# Side-chain choices for an antibody against a barstar domain-containing protein

The target was a barstar (barnase inhibitor) domain-containing protein from Bacillales, possibly just one domain of it. The binder was an antibody Fv, with chains VH and VL.

Target sequence: MKRRSCKAIIEWDKDPSLFPVNEWLRDIVVNFGKIENNRFYGDTWTVLVKVNKLIDDAWNTEADVAFIVDEAPWHLLEAGFSFNLWAGRDIATVRIL

Starting design: VH: QVQLQESGPGLVKPSETLSLTCTVSGFDIRKAAIHWVRQAPGKGLEWLGVIDGDGSTKYNTPFTSRLTISVDTSKNQFSLKLSSVTAADTAVYYCARGRGYAIEHWGQGTLVTVSS VL: EIVLTQSPDFQSVTPKEKVTITCRASQSVSNWLHWYQQKPDQSPKLLIKHATTLMSGIPSRFSGSGSGTDFTLTINSLEAEDAATYYCQQSNIFPFTFGQGTKLEIK

Folding the sequences together gives this model.
Amino acid sequence: MKRRSCKAIIEWDKDPSLFPVNEWLRDIVVNFGKIENNRFYGDTWTVLVKVNKLIDDAWNTEADVAFIVDEAPWHLLEAGFSFNLWAGRDIATVRIL
Amino acid sequence: QVQLQESGPGLVKPSETLSLTCTVSGFDIRKAAIHWVRQAPGKGLEWLGVIDGDGSTKYNTPFTSRLTISVDTSKNQFSLKLSSVTAADTAVYYCARGRGYAIEHWGQGTLVTVSS
Amino acid sequence: EIVLTQSPDFQSVTPKEKVTITCRASQSVSNWLHWYQQKPDQSPKLLIKHATTLMSGIPSRFSGSGSGTDFTLTINSLEAEDAATYYCQQSNIFPFTFGQGTKLEIK
């Protein structure tokens, strides 16, 4: 059964090689609020990311992005929307296609 | 220039812990993925695991209970510890920089022999 | 885990001939398949990444093809310096795995 998801381009701030392709990565948080000194301020949500394809050597990837709960702000995931991914630090910028 | 250099004791006794260091330069280790791969004499390549500069790891299944890979960013060093070694762990051990899901730059390797 | 099976295990080849090495994956790895060359007493060297992308500095006589489960490394007009063991490796699913290797010798 396919998970509800949106297509995105992800610009990684590190080599994404630790993130296997074609598998849903867990434990990634979207940073709609502010994260300072590893403390979350405001709206944060767990996201699932599936890296589909490395676009170039500059660590740009095609990906699918999903929330895990129905009450998440799915309405924000529309073309042109951008946000940061967090896993211990900001690790990427996402742009919804 | 990207450089990786493995170092370690060369000889380890059975049941003890094998400890290796990989010293790196020429790239930002906070953004890198480092793989450990070994090769028993006359045999093929065996992937052991990967670590990023934030300390996140993935290990090959047979090693999950014995293998620890770590990073010290202040020293530009990655480390491997393999506990409870046997003769089957005799191999050349490589550290290598991953780039874009490929393993691009390899160290020269260091032979570790497990012998009484 | 994904098993990569190379063929042949060994081949003795005359210089200037074309060499084909195959790698078959037990399940699809898309194009997350890479080829390495290892000469005696040396570290592996990445030749081709993502099935088809030739690395900078690798002679154009090397090429890669395939996707999914069946992949081929081709050496057009073999040179003596190409005597080595060749490995395929997949990075589609952890754990990353290598093929068993193909040893090429020069006649």

The site centred on the target loop from D13 to E23, with neighbours including L54, D57, W59 and R89. Numbering runs sequentially along each chain, and binder residues are marked VH or VL. All structures and binding effects described here were predicted by computer, and none was measured. Each design was made from, and compared with, the best one so far, called the template.

## 1. VH S56T + VL I93L

This pair was predicted to impair binding severely. VH S56 had only grazed target L18, and VL I93 had lightly touched target P20 and E23. The variant could not be placed reliably on the target, and such marginal contacts did not explain so large a loss.

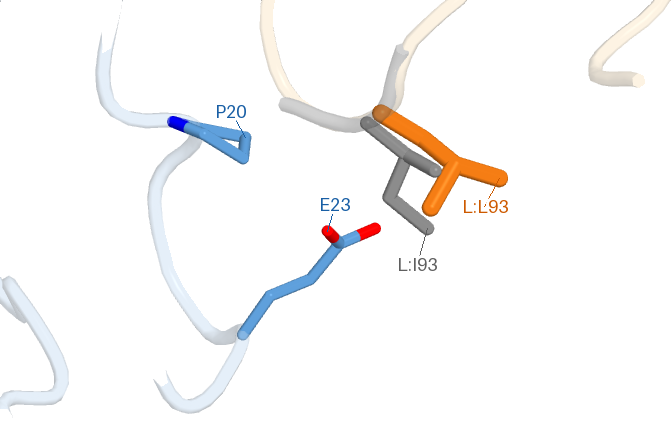
VL I93L near target P20 and E23, overlaid on the template's pose, with the old side chain gray, the new one orange and target residues blue. These views use one predicted model apiece and draw its polar contacts as dashes; some don't hold up in repeat predictions, and the text doesn't count them.

## 2. VH S56N + VH G100I

The design underperformed badly in silico, giving no dependable binding pose. The backbone of VH G100 had hydrogen-bonded to target D15. A branched isoleucine may have crowded that close approach or restricted the loop's shape, although the replacement at VH 56 could also have contributed.

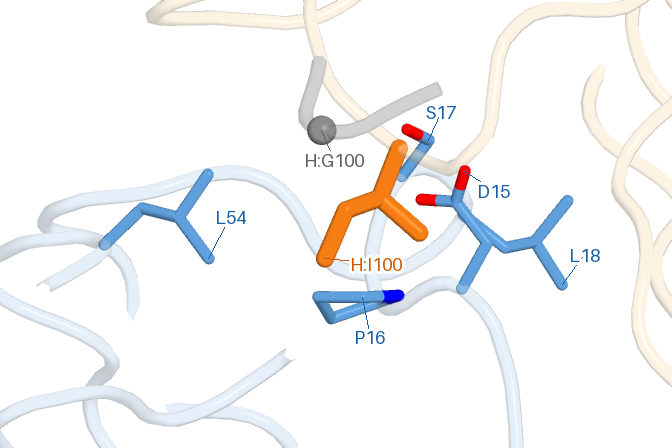
VH G100I overlaid on the template's pose, with target D15 to L18 and L54.

## 3. VH K31N + VH D52I

These replacements were expected to reduce affinity sharply. VH K31 had formed a salt bridge with target D13, while VH D52 had paired with target K14 and lain against L18. No convincing complex emerged, plausibly because neither neutral side chain could complement the adjacent, opposite charges on the target.

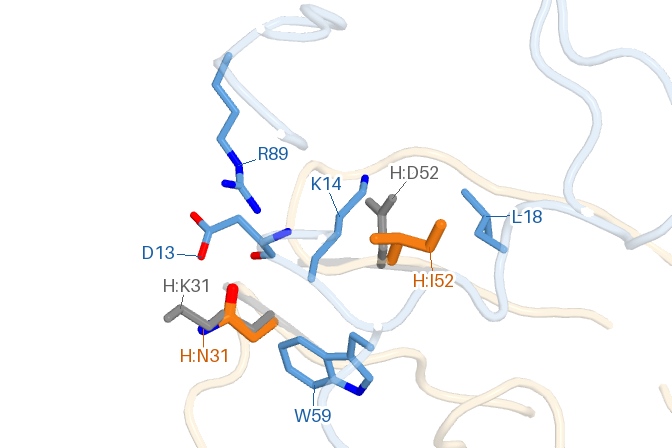
VH K31N + VH D52I overlaid on the template's pose, with target D13, K14, L18, W59 and R89.

## 4. VH D54G

This single replacement was predicted to destabilize the complex greatly. VH D54 had formed salt bridges with target K14 and R89, and without it the pose became uncertain. The missing carboxylate was the likely cause, perhaps compounded by glycine's flexibility.

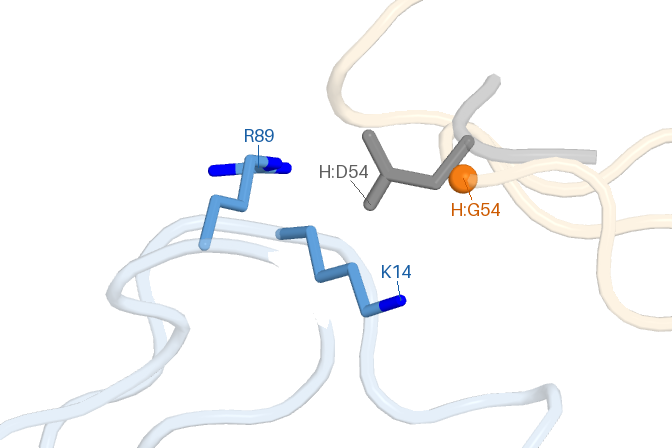
VH D54G overlaid on the template's pose, beside target K14 and R89.

## 5. VH R99N + VL I93K

The pair was predicted to improve binding and became the template. VH N99 kept the backbone hydrogen bond to target D15 and added a hydrogen bond to target W59, suggesting that a short amide suited this spot. VL K93 only brushed target E23, though its charge may have helped at a distance. Neither replacement was tested alone.

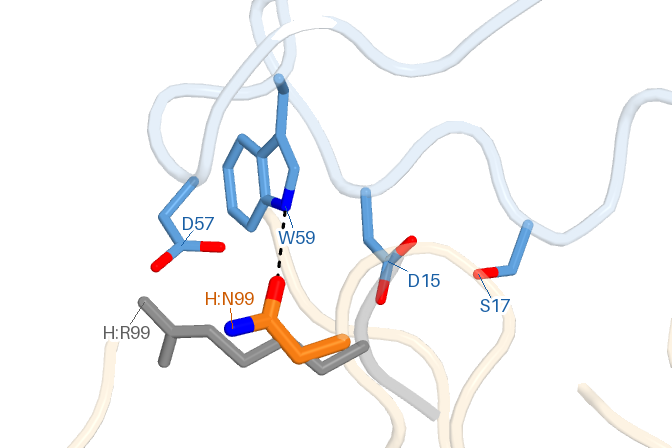
VH R99N with target D15, S17, D57 and W59.

## 6. VL F96W

VL F96W outperformed the template in silico and was carried forward. Phenylalanine had scarcely reached target S17, whereas tryptophan rested against it. The larger ring probably filled space left open beside the loop.

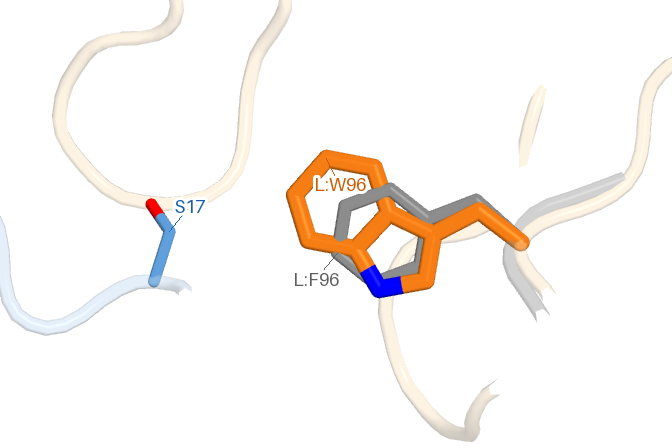
VL F96W next to target S17.

## 7. VL S30E + VL W32L

Together these were expected to enhance affinity, and both entered the template. VL E30 hydrogen-bonded to target N22, which serine had only skimmed. VL L32 stayed against target V21 but gave up tryptophan's contacts with K53 and L54. Meanwhile VH Y101 settled against target L54, and VH A33 eased away from target D15. The gain could have come from the new bond, the repacking or both.

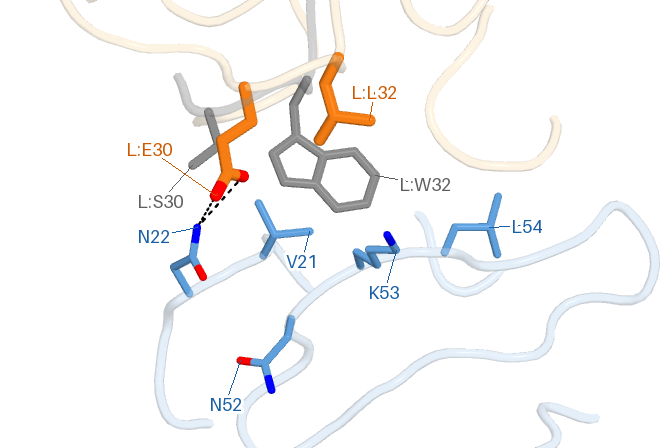
VL S30E + VL W32L with target V21, N22, N52, K53 and L54.

## 8. VH K31A + VH A33R

A large drop in affinity was expected for this design, whose pose remained unresolved. Alanine could not reproduce the salt bridge from VH K31 to target D13, and offered little to pack against target K14 and W59. Arginine may also have been too bulky where VH A33 had sat just beside target D15 and L18.

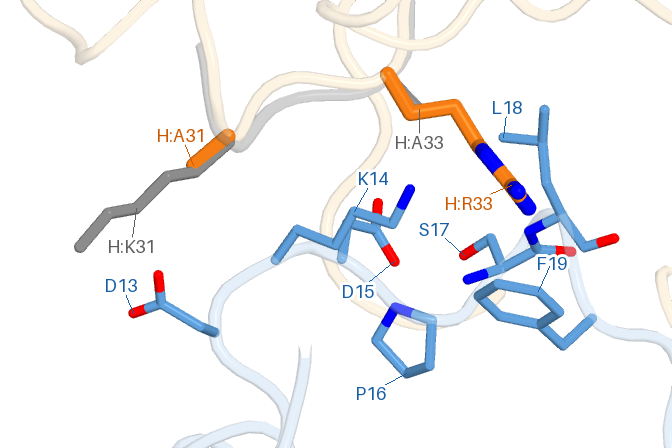
VH K31A + VH A33R overlaid on the template's pose, along target D13 to F19.

## 9. VH A33P + VL E30S

This combination underperformed in silico. VH P33 pressed more closely on target D15 and L18 than alanine had, but returning VL 30 to serine removed the hydrogen bond to target N22. That loss, or proline's constraint on the backbone, may have outweighed the added packing.

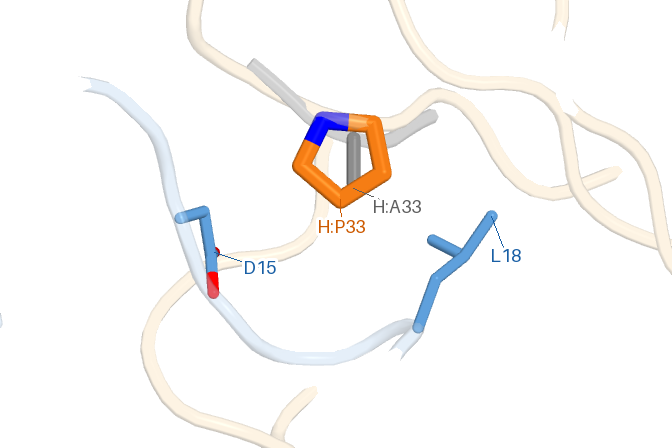
VH A33P with target D15 and L18.

## 10. VH D52N + VH G100E

The pair was predicted to destabilize the complex severely, and no trustworthy pose was found. Asparagine kept the approximate shape of VH D52 but lacked the charge that paired with target K14. Glutamate at VH 100 would have brought bulk and a like charge near target D15. Either might have been enough.

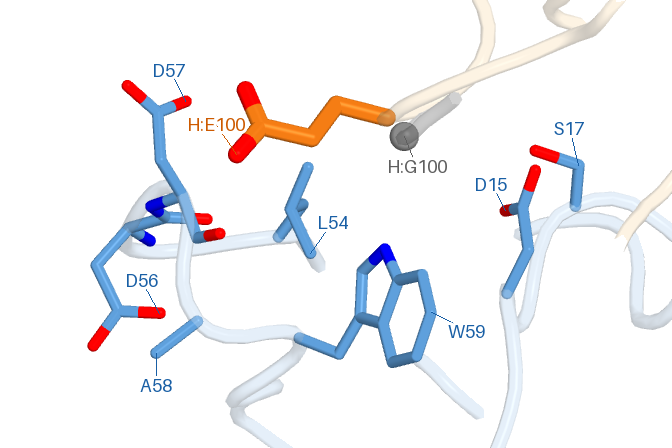
VH G100E overlaid on the template's pose, with target residues including D15, S17, D57 and W59.

## 11. VH A33L + VL N92T

These replacements were predicted to impair binding. VH L33 reached beyond alanine to pack against target D15, S17 and L18, and VH G100 gained a backbone hydrogen bond to target S17. VL T92 kept faint contact with target P20 and V21 but lost asparagine's light touch on N22. The contacts did not readily explain the decline, a reminder that more contact need not mean a better prediction.

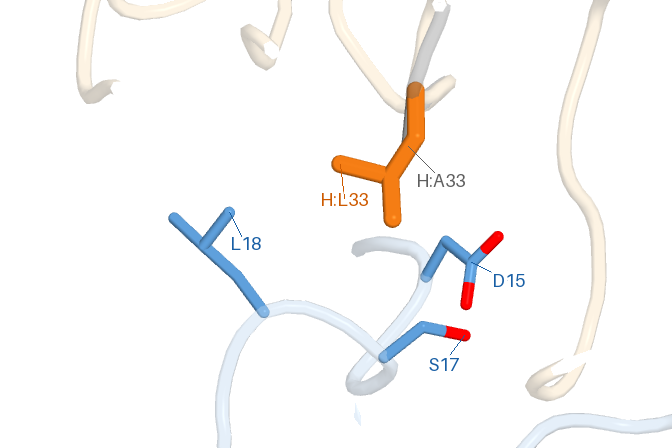
VH A33L with target D15, S17 and L18.

## 12. VH K31D + VH Y101R

This design underperformed in silico and adopted a different pose. The charge reversal at VH 31 lost the salt bridge to target D13, and the aspartate instead made a backbone hydrogen bond to target R89. VH Y101 had hydrogen-bonded to the backbone of target P16 and F19. Arginine lay against target E11 and D13 and bonded to W12, D13, A58, W59 and N60, an arrangement that apparently could not make up for the original one.

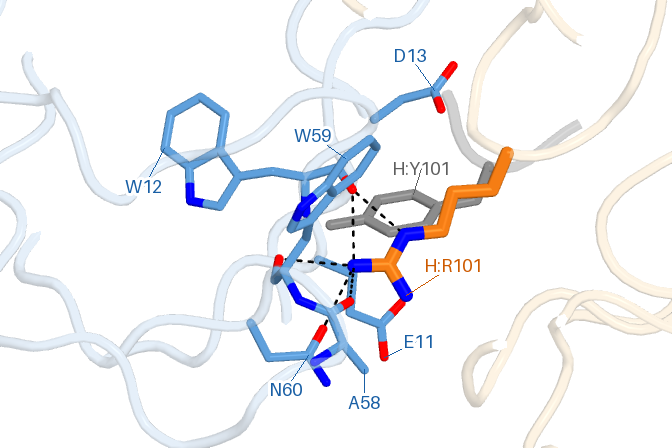
VH Y101R with target E11, W12, D13, A58, W59 and N60, the template overlaid on the new pose.

## 13. VL F94Q

Predicted binding was essentially unchanged, and the template was kept. VL F94 had rested on target L18 and P20. Glutamine retained the packing on P20 and hydrogen-bonded to the backbone of L18, so a polar interaction seemed to offset a lost hydrophobic one.

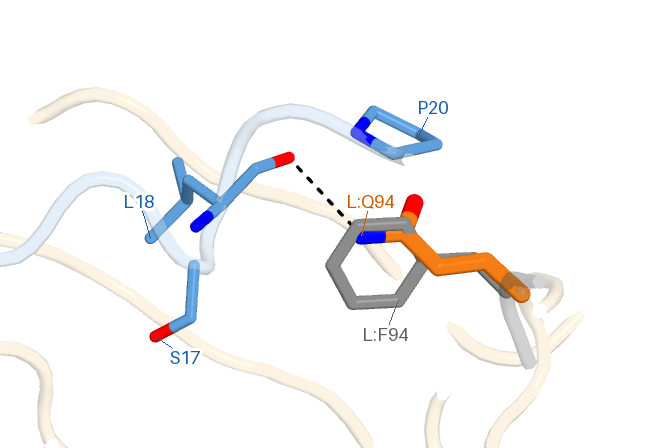
VL F94Q with target S17, L18 and P20.

## 14. VH Y101V

Valine here was expected to reduce affinity greatly. Tyrosine had packed against target P16, S17, V21 and L54 while hydrogen-bonding to the loop, but valine kept only L54. VH N99 also lost its bonds to target D15 and W59, and VL L32 lost its packing on target V21. The tyrosine therefore appeared to support its neighbours' contacts as well as its own.

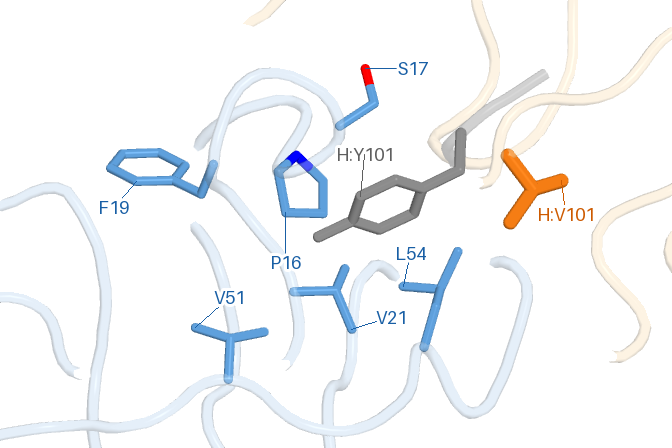
VH Y101V with target P16, S17, F19, V21, V51 and L54.

## 15. VL K49R

This framework replacement performed about as well as the template in silico and was not adopted. Lysine and arginine each formed a salt bridge with target D57, suggesting that either positive side chain could serve.

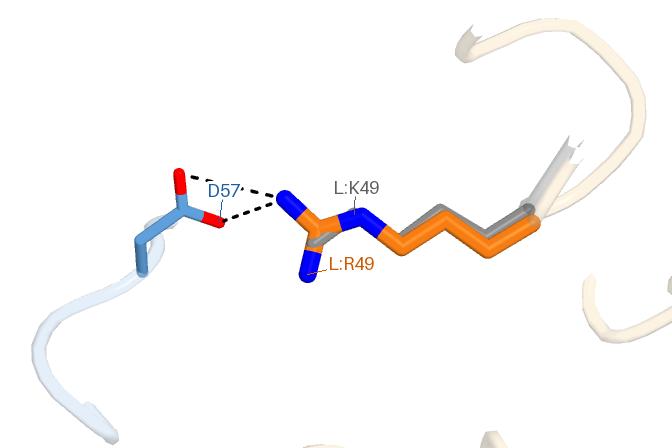
VL K49R beside target D57.

## The final design and what the target favored

Design 7 was the best overall and far outperformed the starting design in silico. It carried VH R99N and VL S30E + W32L + I93K + F96W.

Final design: VH: QVQLQESGPGLVKPSETLSLTCTVSGFDIRKAAIHWVRQAPGKGLEWLGVIDGDGSTKYNTPFTSRLTISVDTSKNQFSLKLSSVTAADTAVYYCARGNGYAIEHWGQGTLVTVSS VL: EIVLTQSPDFQSVTPKEKVTITCRASQSVENLLHWYQQKPDQSPKLLIKHATTLMSGIPSRFSGSGSGTDFTLTINSLEAEDAATYYCQQSNKFPWTFGQGTKLEIK

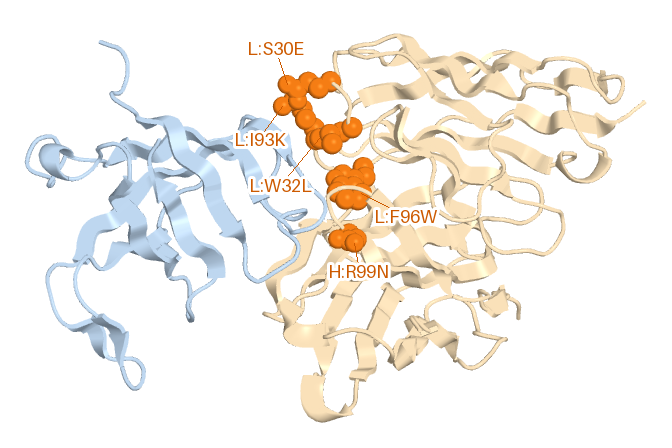
The final complex, with the target pale blue, the binder pale orange and side chains that differ from the start as orange spheres.

The predictions favored a binder that gripped the target loop's backbone and complemented the charges around it. Single replacements gave the clearest support to tyrosine at VH 101, aspartate at VH 54 facing target K14 and R89, and tryptophan at VL 96 against target S17. Paired replacements pointed less directly to lysine at VH 31 for target D13, aspartate at VH 52 for target K14, and small residues at VH 33 and VH 100.

The favored designs also brought in hydrogen-bonding side chains, VH N99 for target W59 and VL E30 for target N22, along with leucine at VL 32 against target V21, though none was assessed alone. VL 94 accepted phenylalanine or glutamine, and VL 49 lysine or arginine. The predictions argued against removing the VH salt bridges, adding bulk beside target D15 at VH 33 or VH 100, and giving up the aromatic ring and hydroxyl of VH Y101.